Binder design against a dynein stalk domain

The target was a eumetazoan protein containing the coiled-coil stalk domain of a dynein heavy chain. The site was a largely helical surface rich in nonpolar side chains, and the starting design was a two-helix minibinder of 91 residues.

Target sequence: MALTNLLISQIIEKESKEVEATSELVRKDEAAANIQAAEAQALKDECEADLAEAIPALEAAMSALNTLKPADITIVKSMANPPAGVKLVMSAVCVMKDIKPEKVNDPGGTGKKILDFWGPSKKLLGDMTFLTSLKEYDRDNISL

Starting binder: MSIEKLIKEWDLVEKKFNKIVESYEKSNEALDKILEKVEKKSKGKKNPAVKKLVKEIKKENKKDKRDLYIAKLLYEIAKIVFFRYIFEKKK

This is the structural model for those sequences.
């Protein structure tokens, strides 16, 4: 009789410890999910804040564009060998506009052809449709 | 191209452009200082070689400042193109 009661008590204690361990695992899993949800919300909030900062930056760029004069375009078109900063920026514009580079001879005399964006860049800047489209940008395209 | 890749590539362009601008600004400051020293030391002297050198340095300095102005203006255009592209991809 005493041995049977001891065995029953040990079984109950074991099952109680197993239920407690399982409950703790569920609570840890819920805490991890809550942390992941908070992290996802924080990332979303940061992205929205970054986009909200982008609107003033875009408006400042459009204001600077209004200072563009015909003489500035003439200067750019006269640049046979543009400064590195001009070339870098216009290469990025061409890539974003899906404008293909031209193959030109390597100025280093290797006999190999290299990809050049400067010719296409000058053509783009001479296109009044492009410049006008920048000035007519609709703010509705940047709504969050 | 994904928005993440486009943002990464734009960040590289911005970093390279900022380094180029810093280099130009440091060069412009150095040339301005050289001109100030040469003009101060030449005080009323009419040496044709010095006068020619000063004129050439002033011309180069003016060209470099103009080129930096143009580069900054084109960078503003590139920002407009970048933001338009990003916002269209978000749709």
């Amino acid at each position: 009789m005493a041995l049977t009661n001891l065995l029953i008590s040990q079984i109950i204690e074991k099952e109680s410890k197993e239920v407690e361990a399982t409950s703790e695992l569920v609570r840890k899993d819920e805490a991890a999910a809550n942390i992941q949800a908070a992290e996802a919300q924080a990332l979303k909030d940061e992205c929205e804040a970054d986009l909200a900062e982008a609107i003033p930056a875009l408006e400042a760029a459009m204001s600077a564009l209004n200072t563009l004069k015909p003489a500035d375009i003439t200067i750019v078109k006269s640049m046979a060998n543009p400064p590195a900063g001009v070339k870098l920026v216009m290469s990025a514009v061409c890539v974003m506009k899906d404008i293909k580079p031209e193959k030109v001879n390597d100025p280093g005399g290797t006999g190999k052809k290299i990809l050049d964006f400067w010719g296409p860049s000058k053509k783009l800047l001479g296109d009044m449709t492009f410049l006008t489209s920048l000035k007519e940008y609709d703010r509705d395209n940047i709504s969050l | 191209m994904s928005i993440e890749k486009l943002i990464k590539e734009w960040d590289l362009v911005e970093k390279k452009f900022n380094k180029i601008v810093e280099s130009y600004e440091k060069s412009n400051e150095a040339l301005d200082k050289i001109l100030e020293k040469v003009e101060k030391k030449s005080k009323g002297k009419k040496n044709p070689a010095v006068k020619k050198l000063v004129k050439e340095i002033k011309k180069e300095n003016k060209k470099d400042k103009r080129d930096l102005y143009i580069a900054k203006l084109l960078y503003e255009i590139a920002k407009i193109v970048f933001f338009r592209y990003i916002f269209e991809k978000k749709k």

Nothing was assayed; all structures and effects on binding were predicted by a model.

Mutant 1. The first swap was L74N, in the binder's second helix, where Leu74 had nestled among the target's Val76, Val86, Met90 and Leu125. Predicted binding was greatly diminished. The binder could not be placed reliably, probably because a polar amide lacked hydrogen-bond partners in this greasy pocket. The starting design remained the running best.

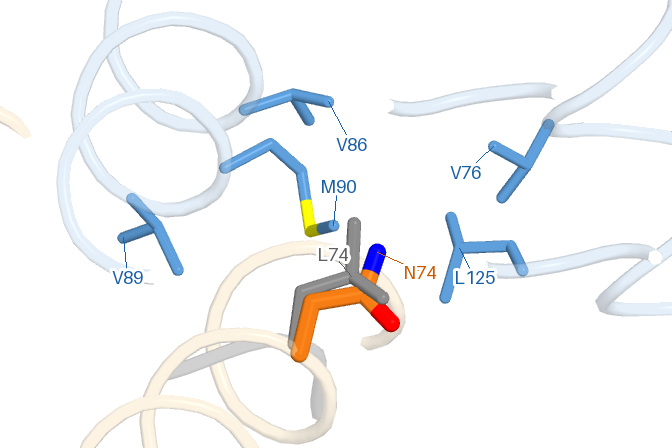
L74N laid onto the earlier pose near target Val76, Val86, Met90 and Leu125, with the old side chain gray, the new orange and the target blue. Only one of the repeated predictions is pictured each time, with dashes for its possible hydrogen bonds; the text counts only contacts that most of the models share.

Mutant 2. V13T/F17Y/E76I changed first-helix Val13, which touched target Ala92, and Phe17, which touched Gly85 and Val89, along with second-helix Glu76, beside Ala61 and Ala64. Following these swaps, the target was expected to be bound far worse than by the running best. No dependable arrangement emerged. New hydroxyls against nonpolar surface may have hurt, but no swap was isolated.

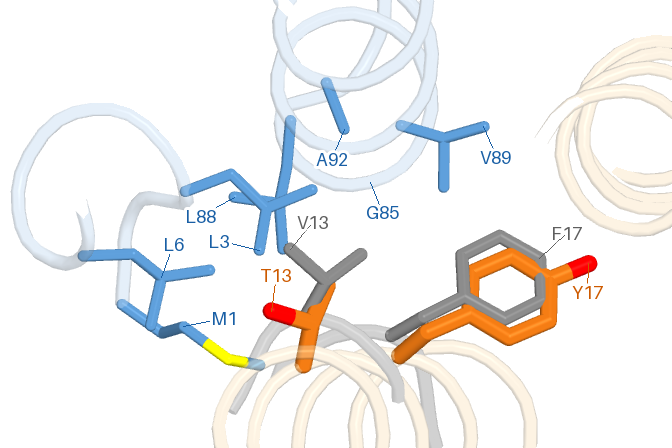
V13T and F17Y near target Gly85, Leu88, Val89 and Ala92.

Mutant 3. In Y75L/A78L/K90R, binder Tyr75 had rested on target Val89, Ala78 had grazed Val89, Val93 and Met96, and Lys90 had met Leu51. Of the two designs, the running best was the better predicted binder by far. The mutant's placement was uncertain; crowding at position 78 or the lost ring at 75 might have been responsible.

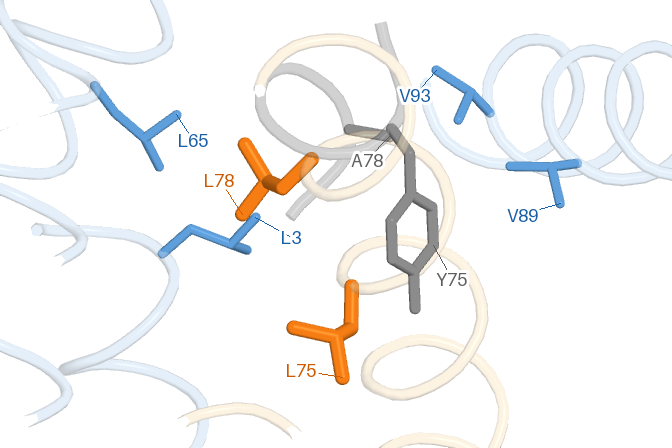
Y75L and A78L near target Leu65, Val89 and Val93.

Mutant 4. I7Y replaced a first-helix isoleucine with no consistent target contact. The mutant's predicted affinity stayed about level with the running best. Tyr7 reached target Asp50, apparently a peripheral contact of little value, and was not kept.

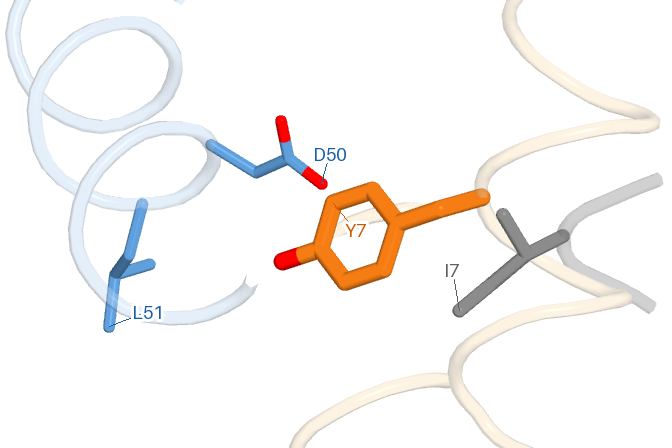
I7Y near target Asp50 and Leu51.

Mutant 5. A71E/F82L/F87T altered binder Ala71, which brushed target Val86; Phe82, against Met96; and Phe87, against Leu51, Ala54, Leu58 and Ile142. The swaps sharply reduced predicted affinity. The complex could not be modelled with confidence. Either a charge beside valine or the loss of nonpolar bulk could have contributed.

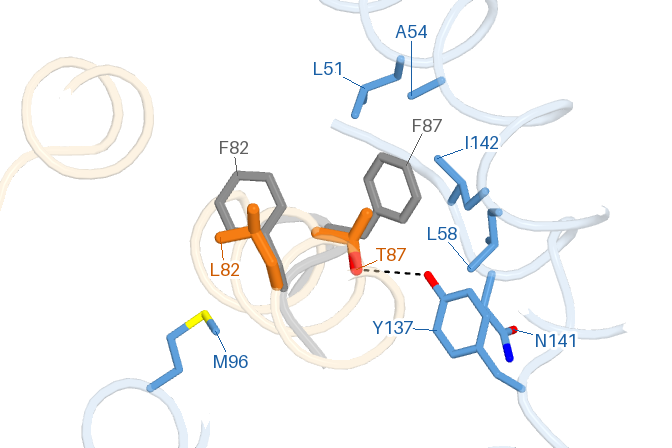
F82L and F87T near target Leu51, Ala54, Leu58, Met96 and Ile142.

Mutant 6. D67L replaced the binder aspartate lying against target Pro83. Computed binding was greatly diminished. No convincing binding mode remained, suggesting that the aspartate offered something a nonpolar side chain could not.

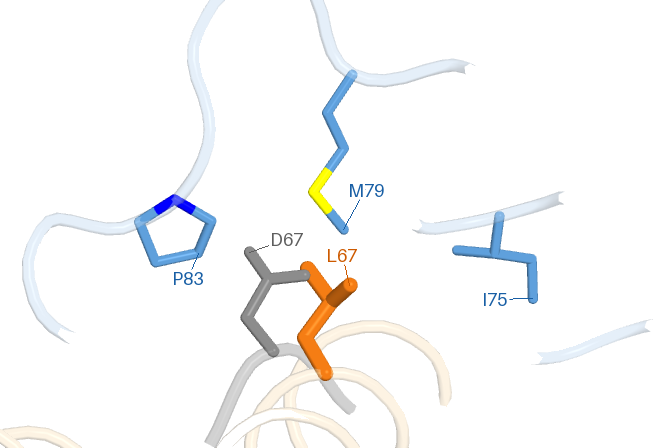
D67L near target Ile75, Met79 and Pro83.

Mutant 7. E76K reversed the charge of binder Glu76, which lay along target Ala61 and Ala64. The target was then predicted to be bound far worse than by the running best. The binder had no reliable placement. Contacts with alanines did not explain this, though another positive charge near the binder's own Lys72 and Lys79 may have been unfavorable.

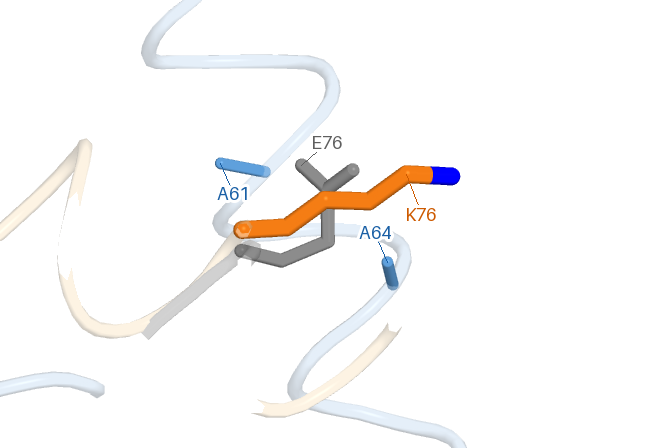
E76K laid onto the earlier pose beside target Ala61 and Ala64.

Mutant 8. D67N exchanged the binder's acid beside target Pro83 for its amide. Between the two, the running best was plainly the better predicted binder. Asn67 still touched Pro83, and the loss was smaller than with leucine, implying that polarity helped and the negative charge helped further.

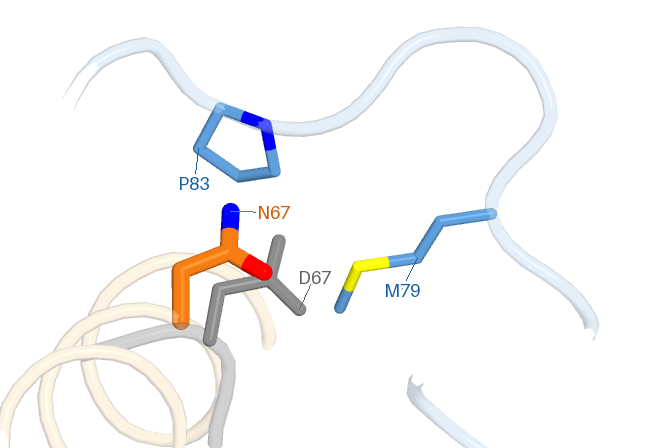
D67N near target Met79 and Pro83.

Mutant 9. F87L removed the ring near the end of the second helix that touched target Leu51, Ala54, Leu58 and Ile142. The mutant's predicted affinity rose above the running best. Leu87 met Ala54, Ile55 and Ile142. Elsewhere, binder Tyr69 hydrogen-bonded to target Asp72 and binder Ile70 reached Ile75, while Glu76 left Ala61. A smaller, still nonpolar side chain may have let the helix settle better. This became the running best.

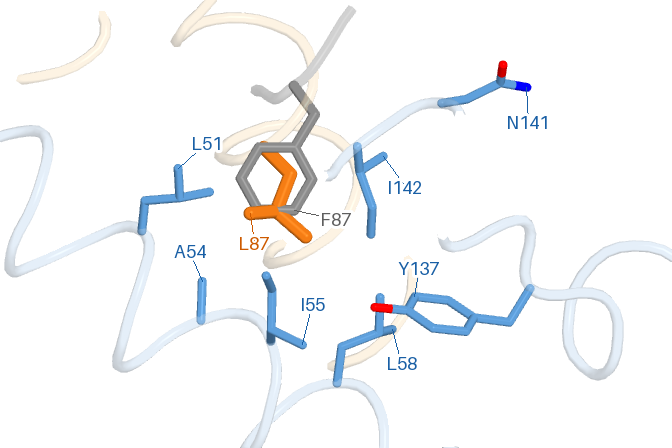
F87L near target Leu51, Ala54, Ile55, Leu58 and Ile142.

Mutant 10. M1P/D64F/K91N changed the binder's terminal Met1, which skimmed target Val95, and Asp64 and Lys91, neither in regular contact. The swaps greatly reduced computed affinity. None of the new residues engaged the target. Binder Trp10 left target Met96 while contacts formed elsewhere, but these shifts did not clearly explain so large a loss.

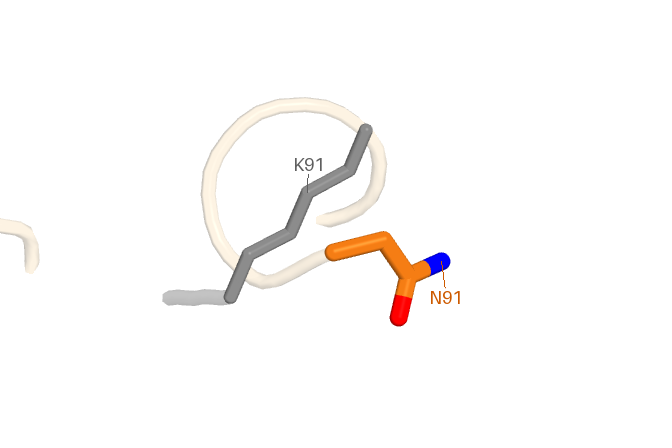
K91N, with no target residue close enough to be drawn.

Mutant 11. D67L, at the binder position facing target Pro83, was tried again with Leu87 present. Predicted binding was again greatly diminished. Leu67 touched target Met79 instead, binder Ile70 lost Met79, and binder Tyr69 moved its hydrogen bond from Asp72 to Thr67. The aspartate may have helped keep this stretch aligned.

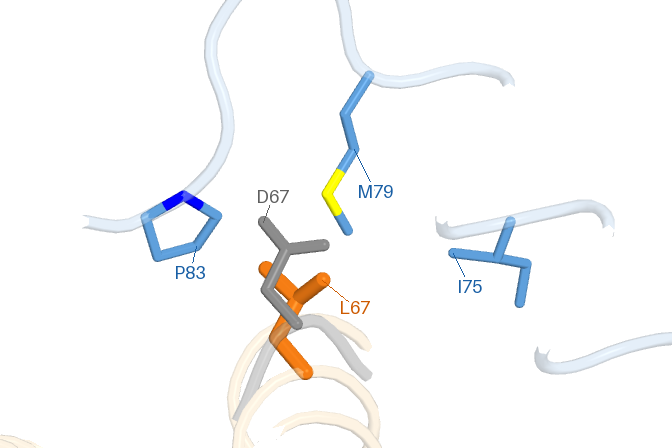
D67L near target Ile75, Met79 and Pro83.

Mutant 12. V13T/F17Y/R84Q changed binder Val13, now against target Leu88 and Ala92; Phe17, against Gly85 and Val89; and Arg84, which touched Leu58 and Leu134 and hydrogen-bonded to the backbone of Ser133, Leu134 and Glu136. Following these swaps, the target was expected to be bound far worse than by the running best. Thr13 touched Leu88 and Val89, Tyr17 disengaged, and Gln84 met Leu58 and Tyr137 without the hydrogen bonds. Their loss was a plausible cause, although V13T/F17Y had also fared badly in mutant 2.

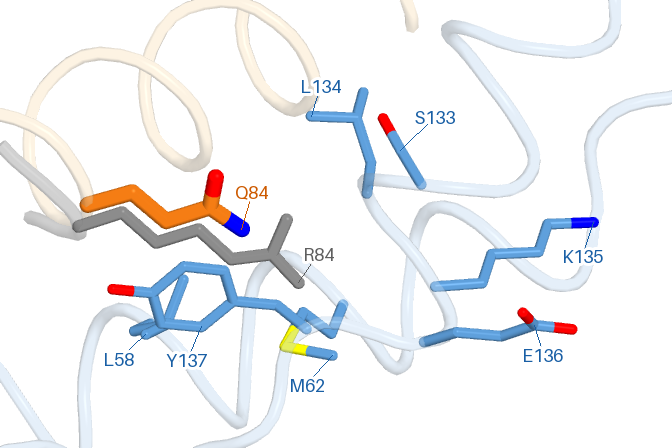
R84Q near target Leu58, Ser133, Leu134, Glu136 and Tyr137.

Mutant 13. In L73E/E76K/A78V, binder Leu73 had touched target Asp72, Glu76 had touched Ala64 and Leu65, and Ala78 had lightly met Val89, Val93 and Met96. Of the two designs, the running best was much the better predicted binder. The mutant found no trustworthy position. E76K, damaging alone earlier, might have sufficed, and Glu73 could also have repelled Asp72.

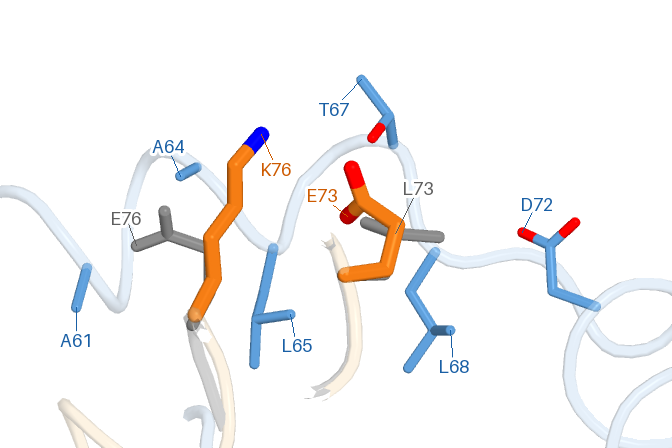
L73E and E76K laid onto the earlier pose near target Ala64, Leu65, Leu68 and Asp72.

Mutant 14. K41E/A71I/F83Y changed binder Lys41, clear of the target; Ala71, just reaching Val86; and Phe83, against Ala54, Ala57 and Leu58. The mutant's computed affinity rose above the running best. Ile71 lay on target Gly85, Tyr83 kept the same neighbors, and Glu41 stayed clear. The gain came although binder Phe17, Ile20 and Ile70 lost contacts and binder Asp11 neared the like-charged target Glu46. Isoleucine may have filled space over the glycine, but no swap could be credited alone. All three entered the running best.

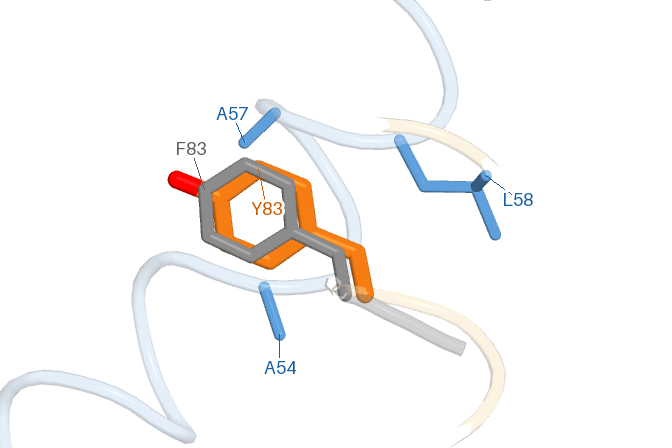
F83Y near target Ala54, Ala57 and Leu58.

Mutant 15. E76I/I80V/R84Q altered binder Glu76, beside target Ala64; Ile80, among Leu58, Ala61, Met62, Leu65 and Leu134; and Arg84, bonded to the target backbone. The swaps strongly reduced predicted affinity. Ile76 added Ala61 and Leu65, Val80 lost Leu65, and Gln84 again lacked the backbone bonds. A new hydrogen bond from binder Glu88 to target Tyr137 apparently did not compensate. Arg84 again looked important, though it was never changed alone.

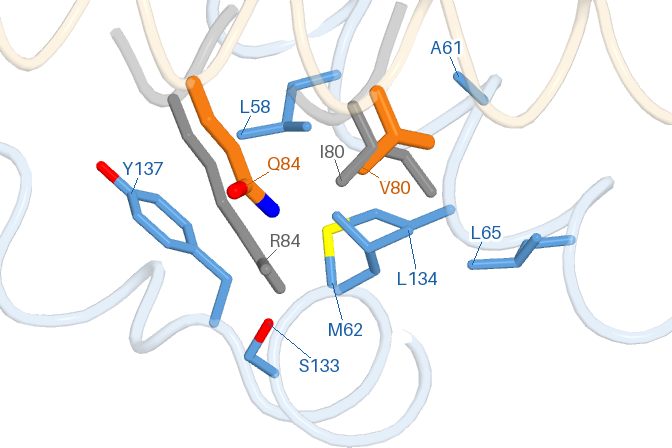
I80V and R84Q near target Leu58, Met62, Leu65, Ser133 and Leu134.

Mutant 16. I7Y/L53Q/E60V changed binder Ile7, now touching target Cys47 and Asp50, and Leu53 and Glu60, both off the interface. Predicted binding was roughly preserved. Tyr7 touched only Asp50 and the others stayed clear, again suggesting a tolerant edge. The running best was retained.

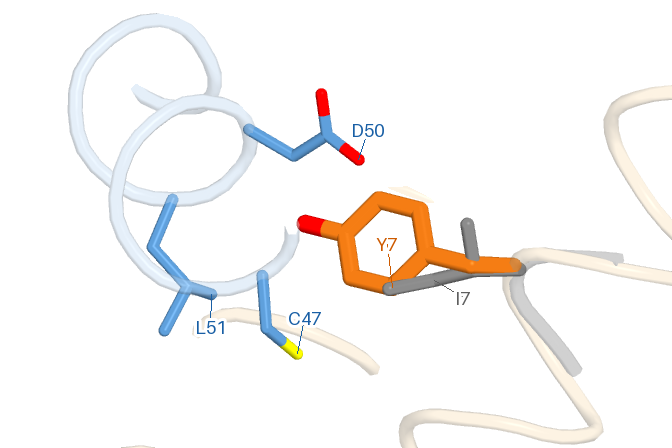
I7Y near target Cys47, Asp50 and Leu51.

Mutant 17. K19V/I70L/Y75F changed binder Lys19, with no lasting contact; Ile70, against target Asp72, Ile75 and Val76; and Tyr75, against Val89. The target was expected to be bound about as well as by the running best. Val19 stayed clear, and Leu70 and Phe75 kept their partners, although the binder shifted and its first helix lost contacts with target Leu43 and Asp50. Tyr75's hydroxyl seemed dispensable. The swaps were not kept.

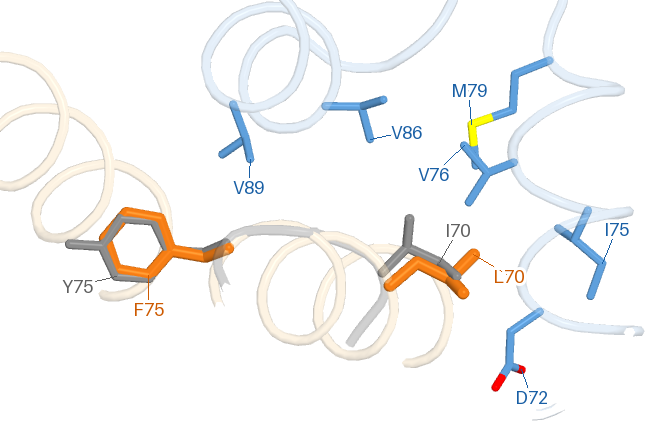
I70L and Y75F near target Asp72, Ile75, Val76 and Val89.

The best design overall was mutant 14, carrying K41E/A71I/F83Y/F87L. It had a confidently modelled interface and was predicted to bind far better than the start.

Final binder: MSIEKLIKEWDLVEKKFNKIVESYEKSNEALDKILEKVEKESKGKKNPAVKKLVKEIKKENKKDKRDLYIIKLLYEIAKIVFYRYILEKKK

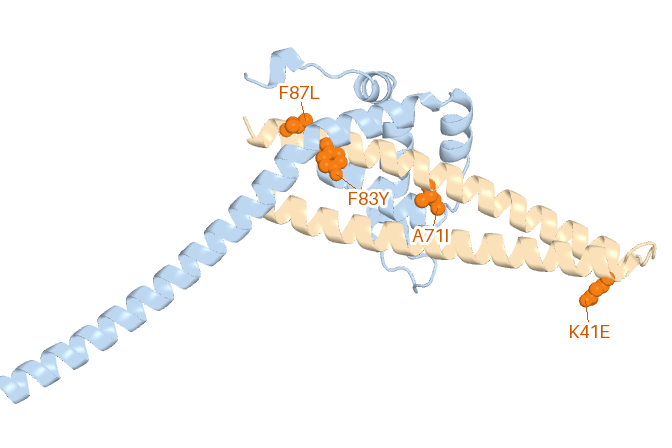
The final complex, with the target pale blue, the binder pale orange and side chains changed from the start as orange spheres.

The predictions favored a nonpolar face on the binder's second helix: Leu74 in the pocket formed by target Val76, Val86, Met90 and Leu125, with Ile77, Ile80 and Val81 covering Leu58, Leu65, Phe130 and Leu134. Of these binder residues, only Leu74 was tested alone. Leucine was preferred to phenylalanine at binder position 87, near target Ala54 and Ile55. Less certainly, the predictions supported isoleucine at 71, aromatic rings at 75 and 83, and Arg84 reaching the target backbone from Ser133 to Glu136. They also favored keeping the binder's acidic Asp67 and Glu76, despite their nonpolar target neighbors. The swaps to avoid were asparagine at 74, leucine or asparagine at 67, lysine at 76 and, tentatively, added hydroxyls at 13 and 17 or larger side chains at 78.